The target was archease from Maribacter.

Target sequence: MHLEVEKSKKHKRRPIKKALETPRSQITVEGLSLQHLFKNSLRGLGHLLSPGACSSAKHYDCTMKIQVTAENSKDLLLNFLTEILALTHKHHTIFCTMYAEEITESKIVAQVYGTWFKNFDMKIKSIAKSKCYINRKEDFSYTGTIVFELGDMITPIPTS

Starting minibinder: MSEAEMVARIFISIFEERGFKVGSSPAGPDIYEFIAKNKKLFIFFNVRKKPSGKIKVVYEPLN

This is the structural model for those sequences.
């Protein structure tokens, strides 16, 4: 156990363990372009939620059009994935791929394609936006790290 | 028109003749990409001119 446990003079109301960590998972993504980065990020989220759902799908039974805006490409991706996560829960659907009708660093209009799923393998509560980053390389390819807060293991401690 | 776009449009013409729906856009200097879709296939293509001057085509089925 690497955590320090301090004795407290308080009447046994201390947590048994420090609850300093919210359960998290992360993905690293690359893309040859901004659209490709978005598609790979969407696939990565789907893989976390239910590995194998997209590779075993015979056809996509859910198609939706979504529009998302933001001030920059990082916030755009995070807003996009937040919307995907919400639609995933609302429609019981793992989204597997997309086609962007329009994509800039501040706006995406896309068709997203998904398949019904029975159970999540991992429950994702939200995206830890302050821990995420995206870089555009000089060759106009992209890399990024996206961190997810898991919602069914430990109640997150709010951060401000 | 960039060389990457000229090459990409050759591929696009072939796919459209074969009944695919194609959407395309620039993706950077001398970089052009498109997605070709029909009933069975959903494929992403990225076409770019490398510093060497050669054209590189990368494709990825999206299913």
């Amino acid at each position: 156990m690497h955590l320090e446990v301090e004795k407290s003079k308080k009447h046994k109301r201390r947590p048994i363990k420090k609850a300093l960590e919210t359960p998290r998972s992360q993905i690293t993504v690359e893309g040859l372009s901004l659209q490709h980065l978005f598609k790979n990020s969407l696939r990565g989220l789907g893989h976390l939620l239910s590995p194998g759902a997209c590779s075993s799908a015979k056809h996509y039974d859910c198609t939706m059009k979504i529009q998302v805006t933001a001030e920059n490409s990082k916030d755009l991706l995070l807003n996009f994935l937040t919307e995907i996560l919400a639609l995933t829960h609302k429609h019981h659907t793992i989204f597997c791929t997309m086609y962007a009708e329009e994509i800039t660093e501040s706006k995406i209009v896309a068709q997203v394609y998904g398949t019904w799923f029975k159970n999540f393998d991992m429950k994702i509560k939200s995206i830890a936006k302050s821990k995420c980053y995206i870089n555009r390389k000089e060759d106009f390819s992209y890399t990024g790290t996206i961190v997810f807060e898991l919602g069914d293991m430990i109640t997150p401690i709010p951060t401000s | 028109m960039s060389e990457a776009e000229m090459v990409a449009r050759i591929f696009i013409s072939i796919f459209e003749e074969r009944g695919f729906k194609v959407g395309s856009s620039p993706a950077g200097p001398d970089i052009y990409e498109f997605i070709a879709k029909n009933k069975k296939l959903f494929i992403f293509f990225n076409v770019r001119k490398k510093p060497s001057g050669k054209i590189k085509v990368v494709y990825e089925p999206l299913n």

Every structure and effect described here came from computational prediction, and none was measured.

Round 1 changed the binder's Ala27 to Gln and Asn63 to Lys, and predicted affinity decreased sharply. Ala27, on the first strand, had only grazed the target's Ser33 and Phe140, while Asn63, at the end of the chain, had made a backbone hydrogen bond to the target's Tyr60. The variant could not be placed on the target with confidence. Glutamine may have been too large for its spot, or lysine may have unsettled the tail, but their effects could not be separated.

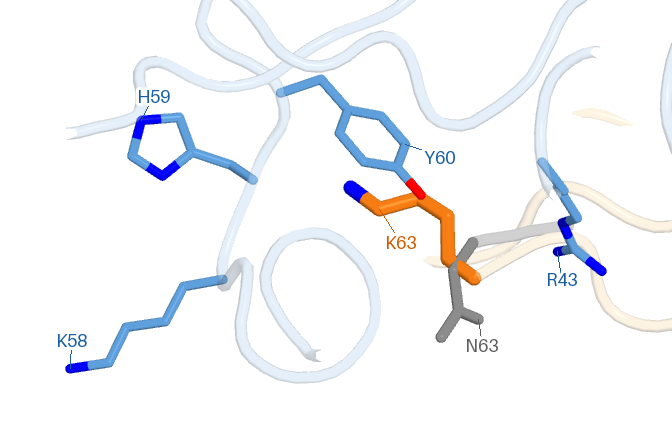
Asn63 to Lys, laid onto the earlier pose near the target's Arg43, Lys58, His59 and Tyr60, with the old side chain in gray, the new one in orange and target residues in blue. Only one of the repeated predictions is pictured each time, with dashes for its possible hydrogen bonds; the description keeps to bonds found in a majority of the models.

In round 2, the binder's Ile35 went to Val and Phe42 to Tyr. The pair came out behind the starting design in the prediction. On the second strand, Ile35 had rested against the target's Tyr99, whereas the shorter valine merely brushed the target's Lys39. On the third strand, Phe42 had packed against the target's Thr97, Tyr99 and Tyr113. Tyrosine kept Thr97 and added a hydrogen bond to the backbone of the target's Met98, but gave up both aromatic neighbors. The salt bridge from the binder's Glu60 to the target's Lys39 also disappeared. One new hydrogen bond apparently did not repay these losses.

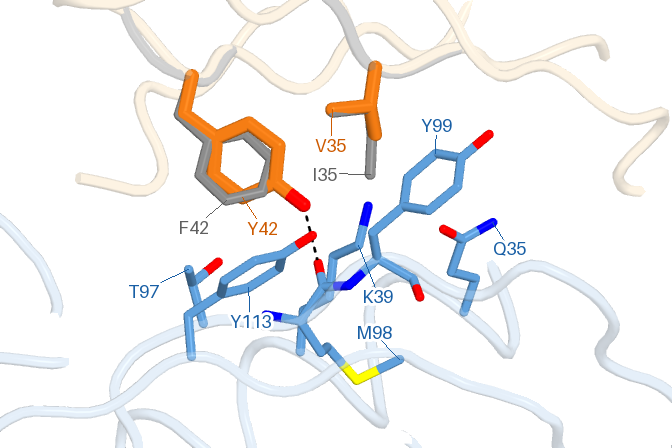
Ile35 to Val and Phe42 to Tyr, with the old binder laid onto the new pose beside the target's Gln35, Lys39, Thr97, Met98, Tyr99 and Tyr113.

Round 3 combined Pro29 to Lys with Arg48 to Glu, which brought a large decrease in predicted affinity. The binder's Pro29 had sat in a loop against the target's Phe140, and its Arg48, on the third strand, had hydrogen-bonded to the backbone of the target's Leu32 and Asp139. No reliable complex emerged for the variant. Glutamate cannot donate those bonds and would bring negative charge toward Asp139, while lysine lacks proline's compact, rigid ring, so either mutation could have been responsible.

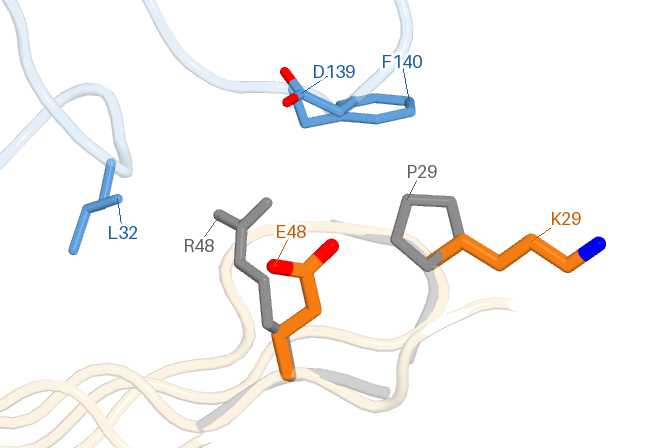
Pro29 to Lys and Arg48 to Glu, laid onto the earlier pose near the target's Leu32, Asp139 and Phe140.

A single mutation, Asn46 to Arg, made up round 4, and it came out far behind in the prediction. Asn46 lay on the binder's third strand, tucked against the target's Leu32. With arginine there, the binder's position became uncertain. A long, charged side chain was probably a poor fit for a space that had held a small, neutral one beside a leucine.

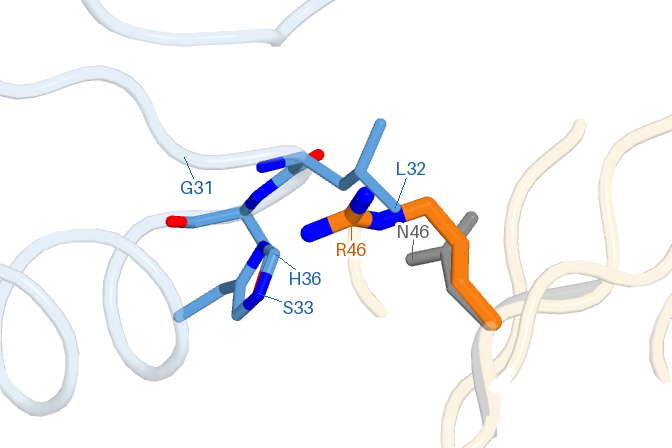
Asn46 to Arg, laid onto the earlier pose beside the target's Gly31, Leu32, Ser33 and His36.

Round 5 took the binder's Arg48 to Lys, and predicted affinity decreased. Lysine kept the positive charge and formed a salt bridge with the target's Asp139, but arginine's hydrogen bonds to the backbone of the target's Leu32 and Asp139 were gone. Arginine ends in a flat guanidinium group that can reach several acceptors at once. That geometry seemed to matter here, beyond the charge alone.

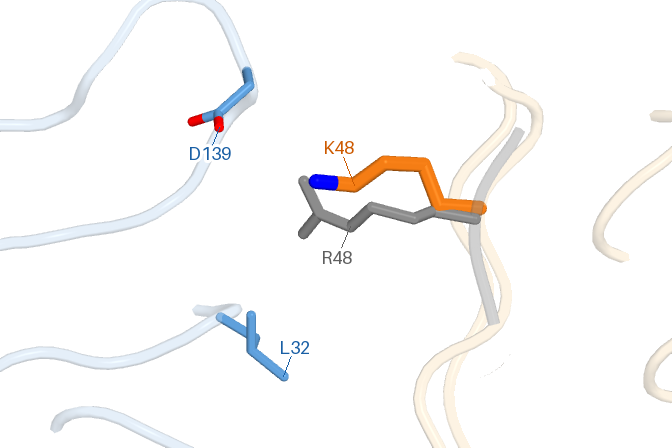
Arg48 to Lys, shown with the target's Leu32 and Asp139.

With Glu33 to Ala in round 6, the binder fell well behind the running best in the prediction. From the second strand, Glu33 had made hydrogen bonds to the target's Ser33 and Gln35. Alanine's methyl group can make neither, and the variant had no dependable docked position. Since this mutation stood alone and added no bulk, it suggested that the glutamate helped anchor the binder.

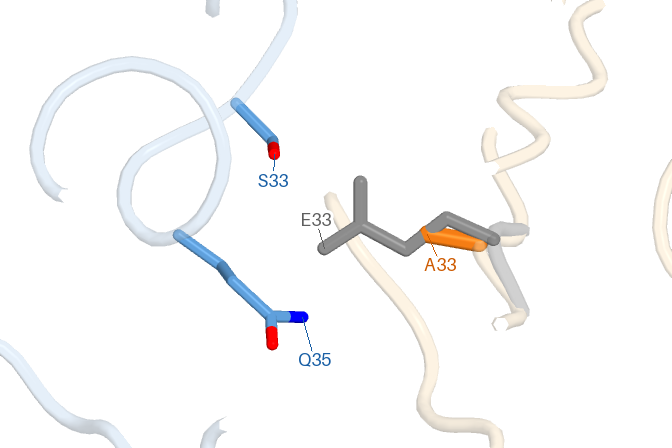
Glu33 to Ala, laid onto the earlier pose next to the target's Ser33 and Gln35.

Round 7 changed the binder's Arg48 to Trp, and predicted affinity dropped steeply. The arginine's hold on the backbone of the target's Leu32 and Asp139 gave way to a complex too uncertain to interpret. Tryptophan has one hydrogen bond donor, fixed in a bulky, uncharged ring system, and probably could not reach the same acceptors.

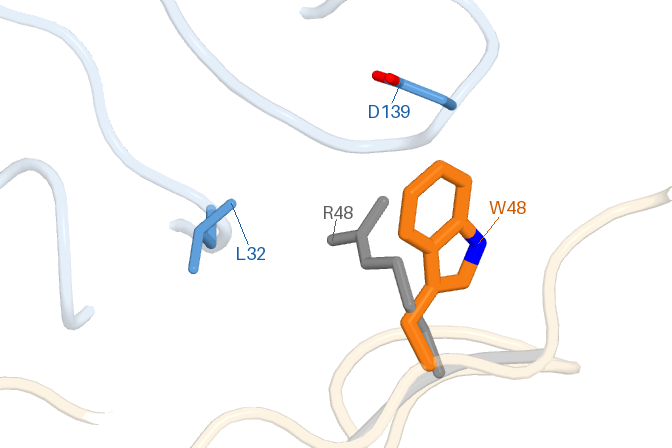
Arg48 to Trp, laid onto the earlier pose by the target's Leu32 and Asp139.

In round 8, the binder's Arg48 became Tyr. This variant came out far behind in the prediction, again without a trustworthy placement. Tyrosine's hydroxyl can donate a hydrogen bond, but it was evidently no substitute for arginine's links to the target's Leu32 and Asp139. Across the replacements tried, only positively charged lysine kept a defined complex, which suggested that both charge and hydrogen bond geometry counted.

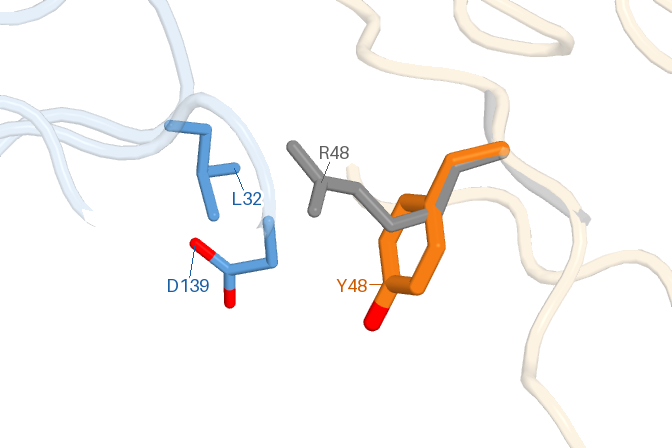
Arg48 to Tyr, laid onto the earlier pose with the target's Leu32 and Asp139.

Round 9 tested Phe42 to Val in the binder, for a decrease in predicted affinity. Where the phenyl ring had lain against the target's Thr97, Tyr99 and Tyr113, valine made no lasting contact. It was still hydrophobic and well suited to a strand, but apparently too short to reach this patch.

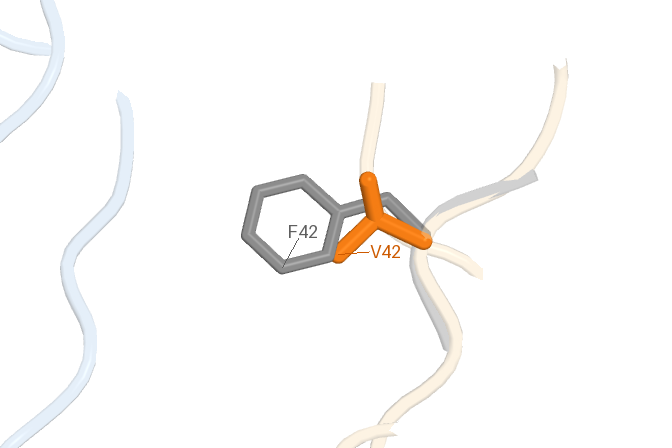
Phe42 to Val, with the old binder laid onto the new pose and no target residue close enough to be drawn.

Round 10 changed Pro61 to Phe, and predicted affinity increased. Neither residue, at the end of the binder's fourth strand, touched the target consistently, though the binder's Asn63 now packed against the target's Tyr60. Proline restricts the backbone and lacks an amide hydrogen, so replacing it may have let the strand and tail settle differently. Direct contacts at position 61 did not explain the gain. This variant became the running best.

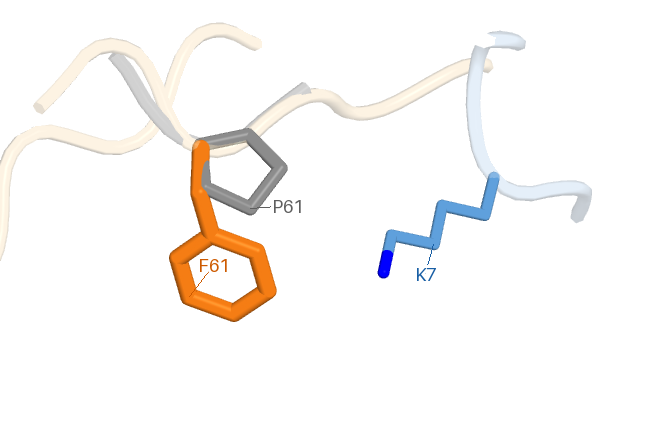
Pro61 to Phe, with the old binder laid onto the new pose near the target's Lys7.

Phe42 to Val returned in round 11, now in the binder carrying Phe61, and came out far behind the running best in the prediction. In this background Phe42 had packed against the target's Thr97 and Tyr113, and with valine the complex could no longer be modelled confidently. Seeing a loss in both backgrounds strengthened the inference that this position needed a ring's reach.

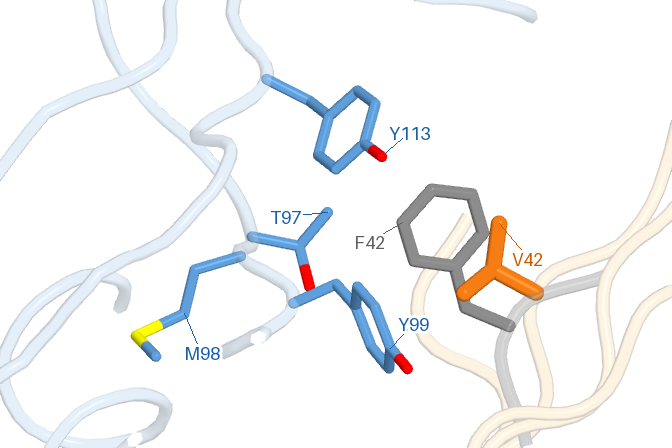
Phe42 to Val, shown with the target's Thr97, Met98, Tyr99 and Tyr113.

Round 12 paired Glu33 to Arg with Phe44 to Met. Predicted affinity decreased by a wide margin. In the running best, Glu33 had hydrogen-bonded to the target's Ser33, and Phe44, on the third strand, had leaned on the target's His36. The variant found no convincing placement. Arginine reversed the charge at a position where alanine had already fared badly, and methionine replaced a flat ring with a flexible chain. The share of each mutation remained unknown.

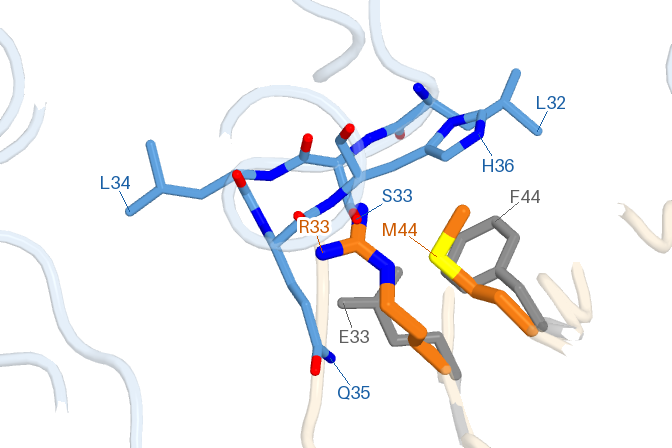
Glu33 to Arg and Phe44 to Met, laid onto the earlier pose by the target's Leu32, Ser33, Leu34, Gln35 and His36.

In round 13, the binder's Glu3 went to Asp and Lys37 to Arg, and the variant came out behind in the prediction. Glu3, in the helix, had lightly touched the target's Met1, a contact the shorter aspartate did not keep. Lys37, on the second strand, had packed against the target's Tyr113, which arginine only skimmed. A new salt bridge between the binder's Glu60 and the target's Arg43 did not make up the difference. Both mutations preserved charge, so side chain length or shape was the likelier cause.

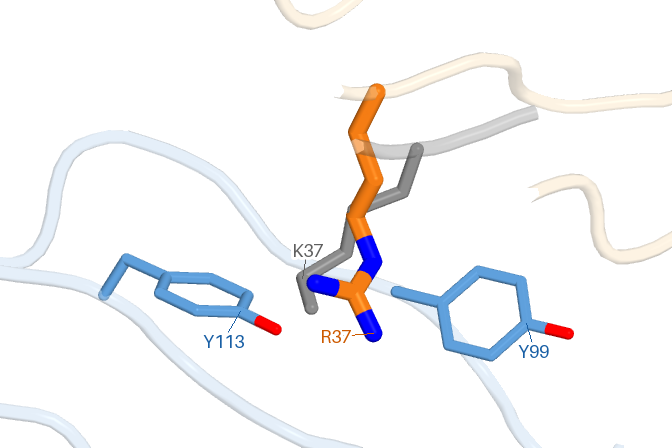
Lys37 to Arg, shown beside the target's Tyr99 and Tyr113.

Round 14 changed Met6 to Arg and left predicted affinity essentially unchanged. This position in the binder's helix had no persistent contact with the target before or after, which probably explained why it tolerated a new charge. The mutation was not carried forward.

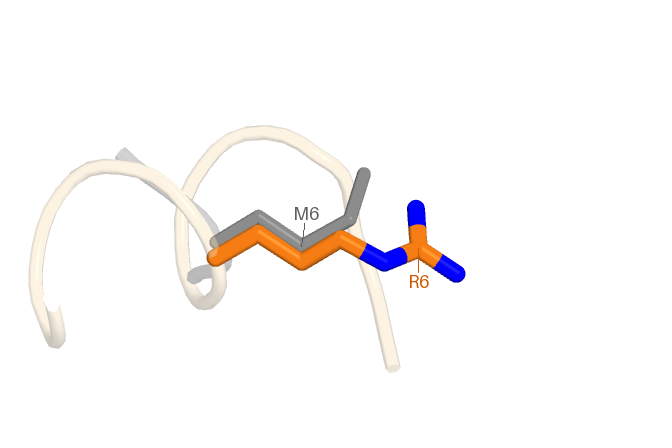
Met6 to Arg, with no target residue near enough to be drawn.

Round 15 brought Glu17 to Lys together with Leu62 to Trp, and predicted affinity increased greatly. Position 17, in the binder's helix, stayed clear of the target with either residue. In the tail, Leu62 had packed against the target's Lys39 and made backbone hydrogen bonds to the target's Arg43 and Thr97. Tryptophan kept the Lys39 packing and the Thr97 bond, and also spread across Gln35 and His36 on the target's helix.

Nearby, the binder's Phe61 now packed against the target's Lys7, while its Asn63 stopped packing on the target's Tyr60 and made a backbone hydrogen bond to the target's Arg43. The broad indole ring was the more plausible source of the gain, but it was never tested alone, and the charge reversal at position 17 could have contributed. Both mutations joined Phe61 in the running best.

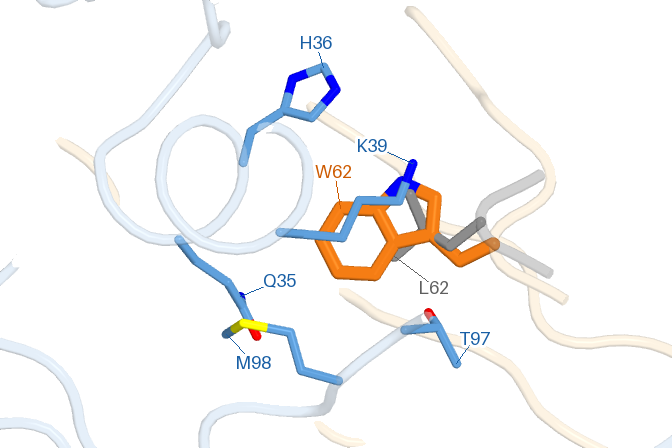
Leu62 to Trp, shown with the target's Gln35, His36, Lys39, Thr97 and Met98.

Round 16 changed the binder's Phe11 to Trp, which came out far behind in the prediction. Phe11, in the helix, had made only glancing contact with the target's Leu3, and the variant could not be positioned reliably. So slight a contact did not explain so large a loss. The bigger ring may have disturbed the binder's own packing.

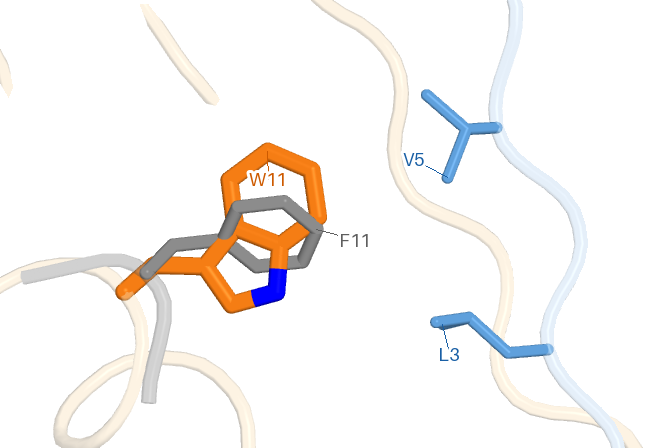
Phe11 to Trp, laid onto the earlier pose near the target's Leu3 and Val5.

The best design overall came from round 15 and carried Glu17 to Lys, Pro61 to Phe and Leu62 to Trp. It came out far ahead of the start in the prediction, with a confidently modelled interface.

Final sequence: MSEAEMVARIFISIFEKRGFKVGSSPAGPDIYEFIAKNKKLFIFFNVRKKPSGKIKVVYEFWN

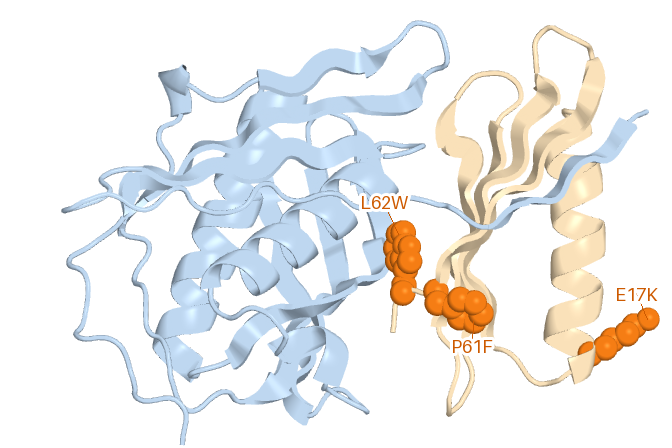
The whole final complex, with the target in pale blue, the binder in pale orange and the side chains that differ from the start as orange spheres.

For this target, the predictions favored a binder that paired with its N-terminal strand and covered the neighboring surface. In the final model, the binder's Ile55, Val57 and Tyr59 made backbone hydrogen bonds along the target from His2 to Ser8. The binder's Lys50, Lys54 and Lys56 met the target's Glu4 and Glu6 in salt bridges, and its Glu60 met the target's Lys39, though none of these binder positions was mutated.

The clearest predicted preferences on the binder were for arginine at 48 to bond with the target's Leu32 and Asp139 backbone, glutamate at 33 for the target's Ser33 and Gln35, phenylalanine at 42 for the patch around the target's Tyr99 and Tyr113, and a compact residue at 46 beside the target's Leu32. In the binder's tail, the predictions favored phenylalanine over proline at 61 and, less certainly, tryptophan at 62 against the target's helix. They weighed against replacing Arg48, even with lysine, trimming Glu33 or Phe42, putting arginine at 46, or enlarging Phe11 to tryptophan.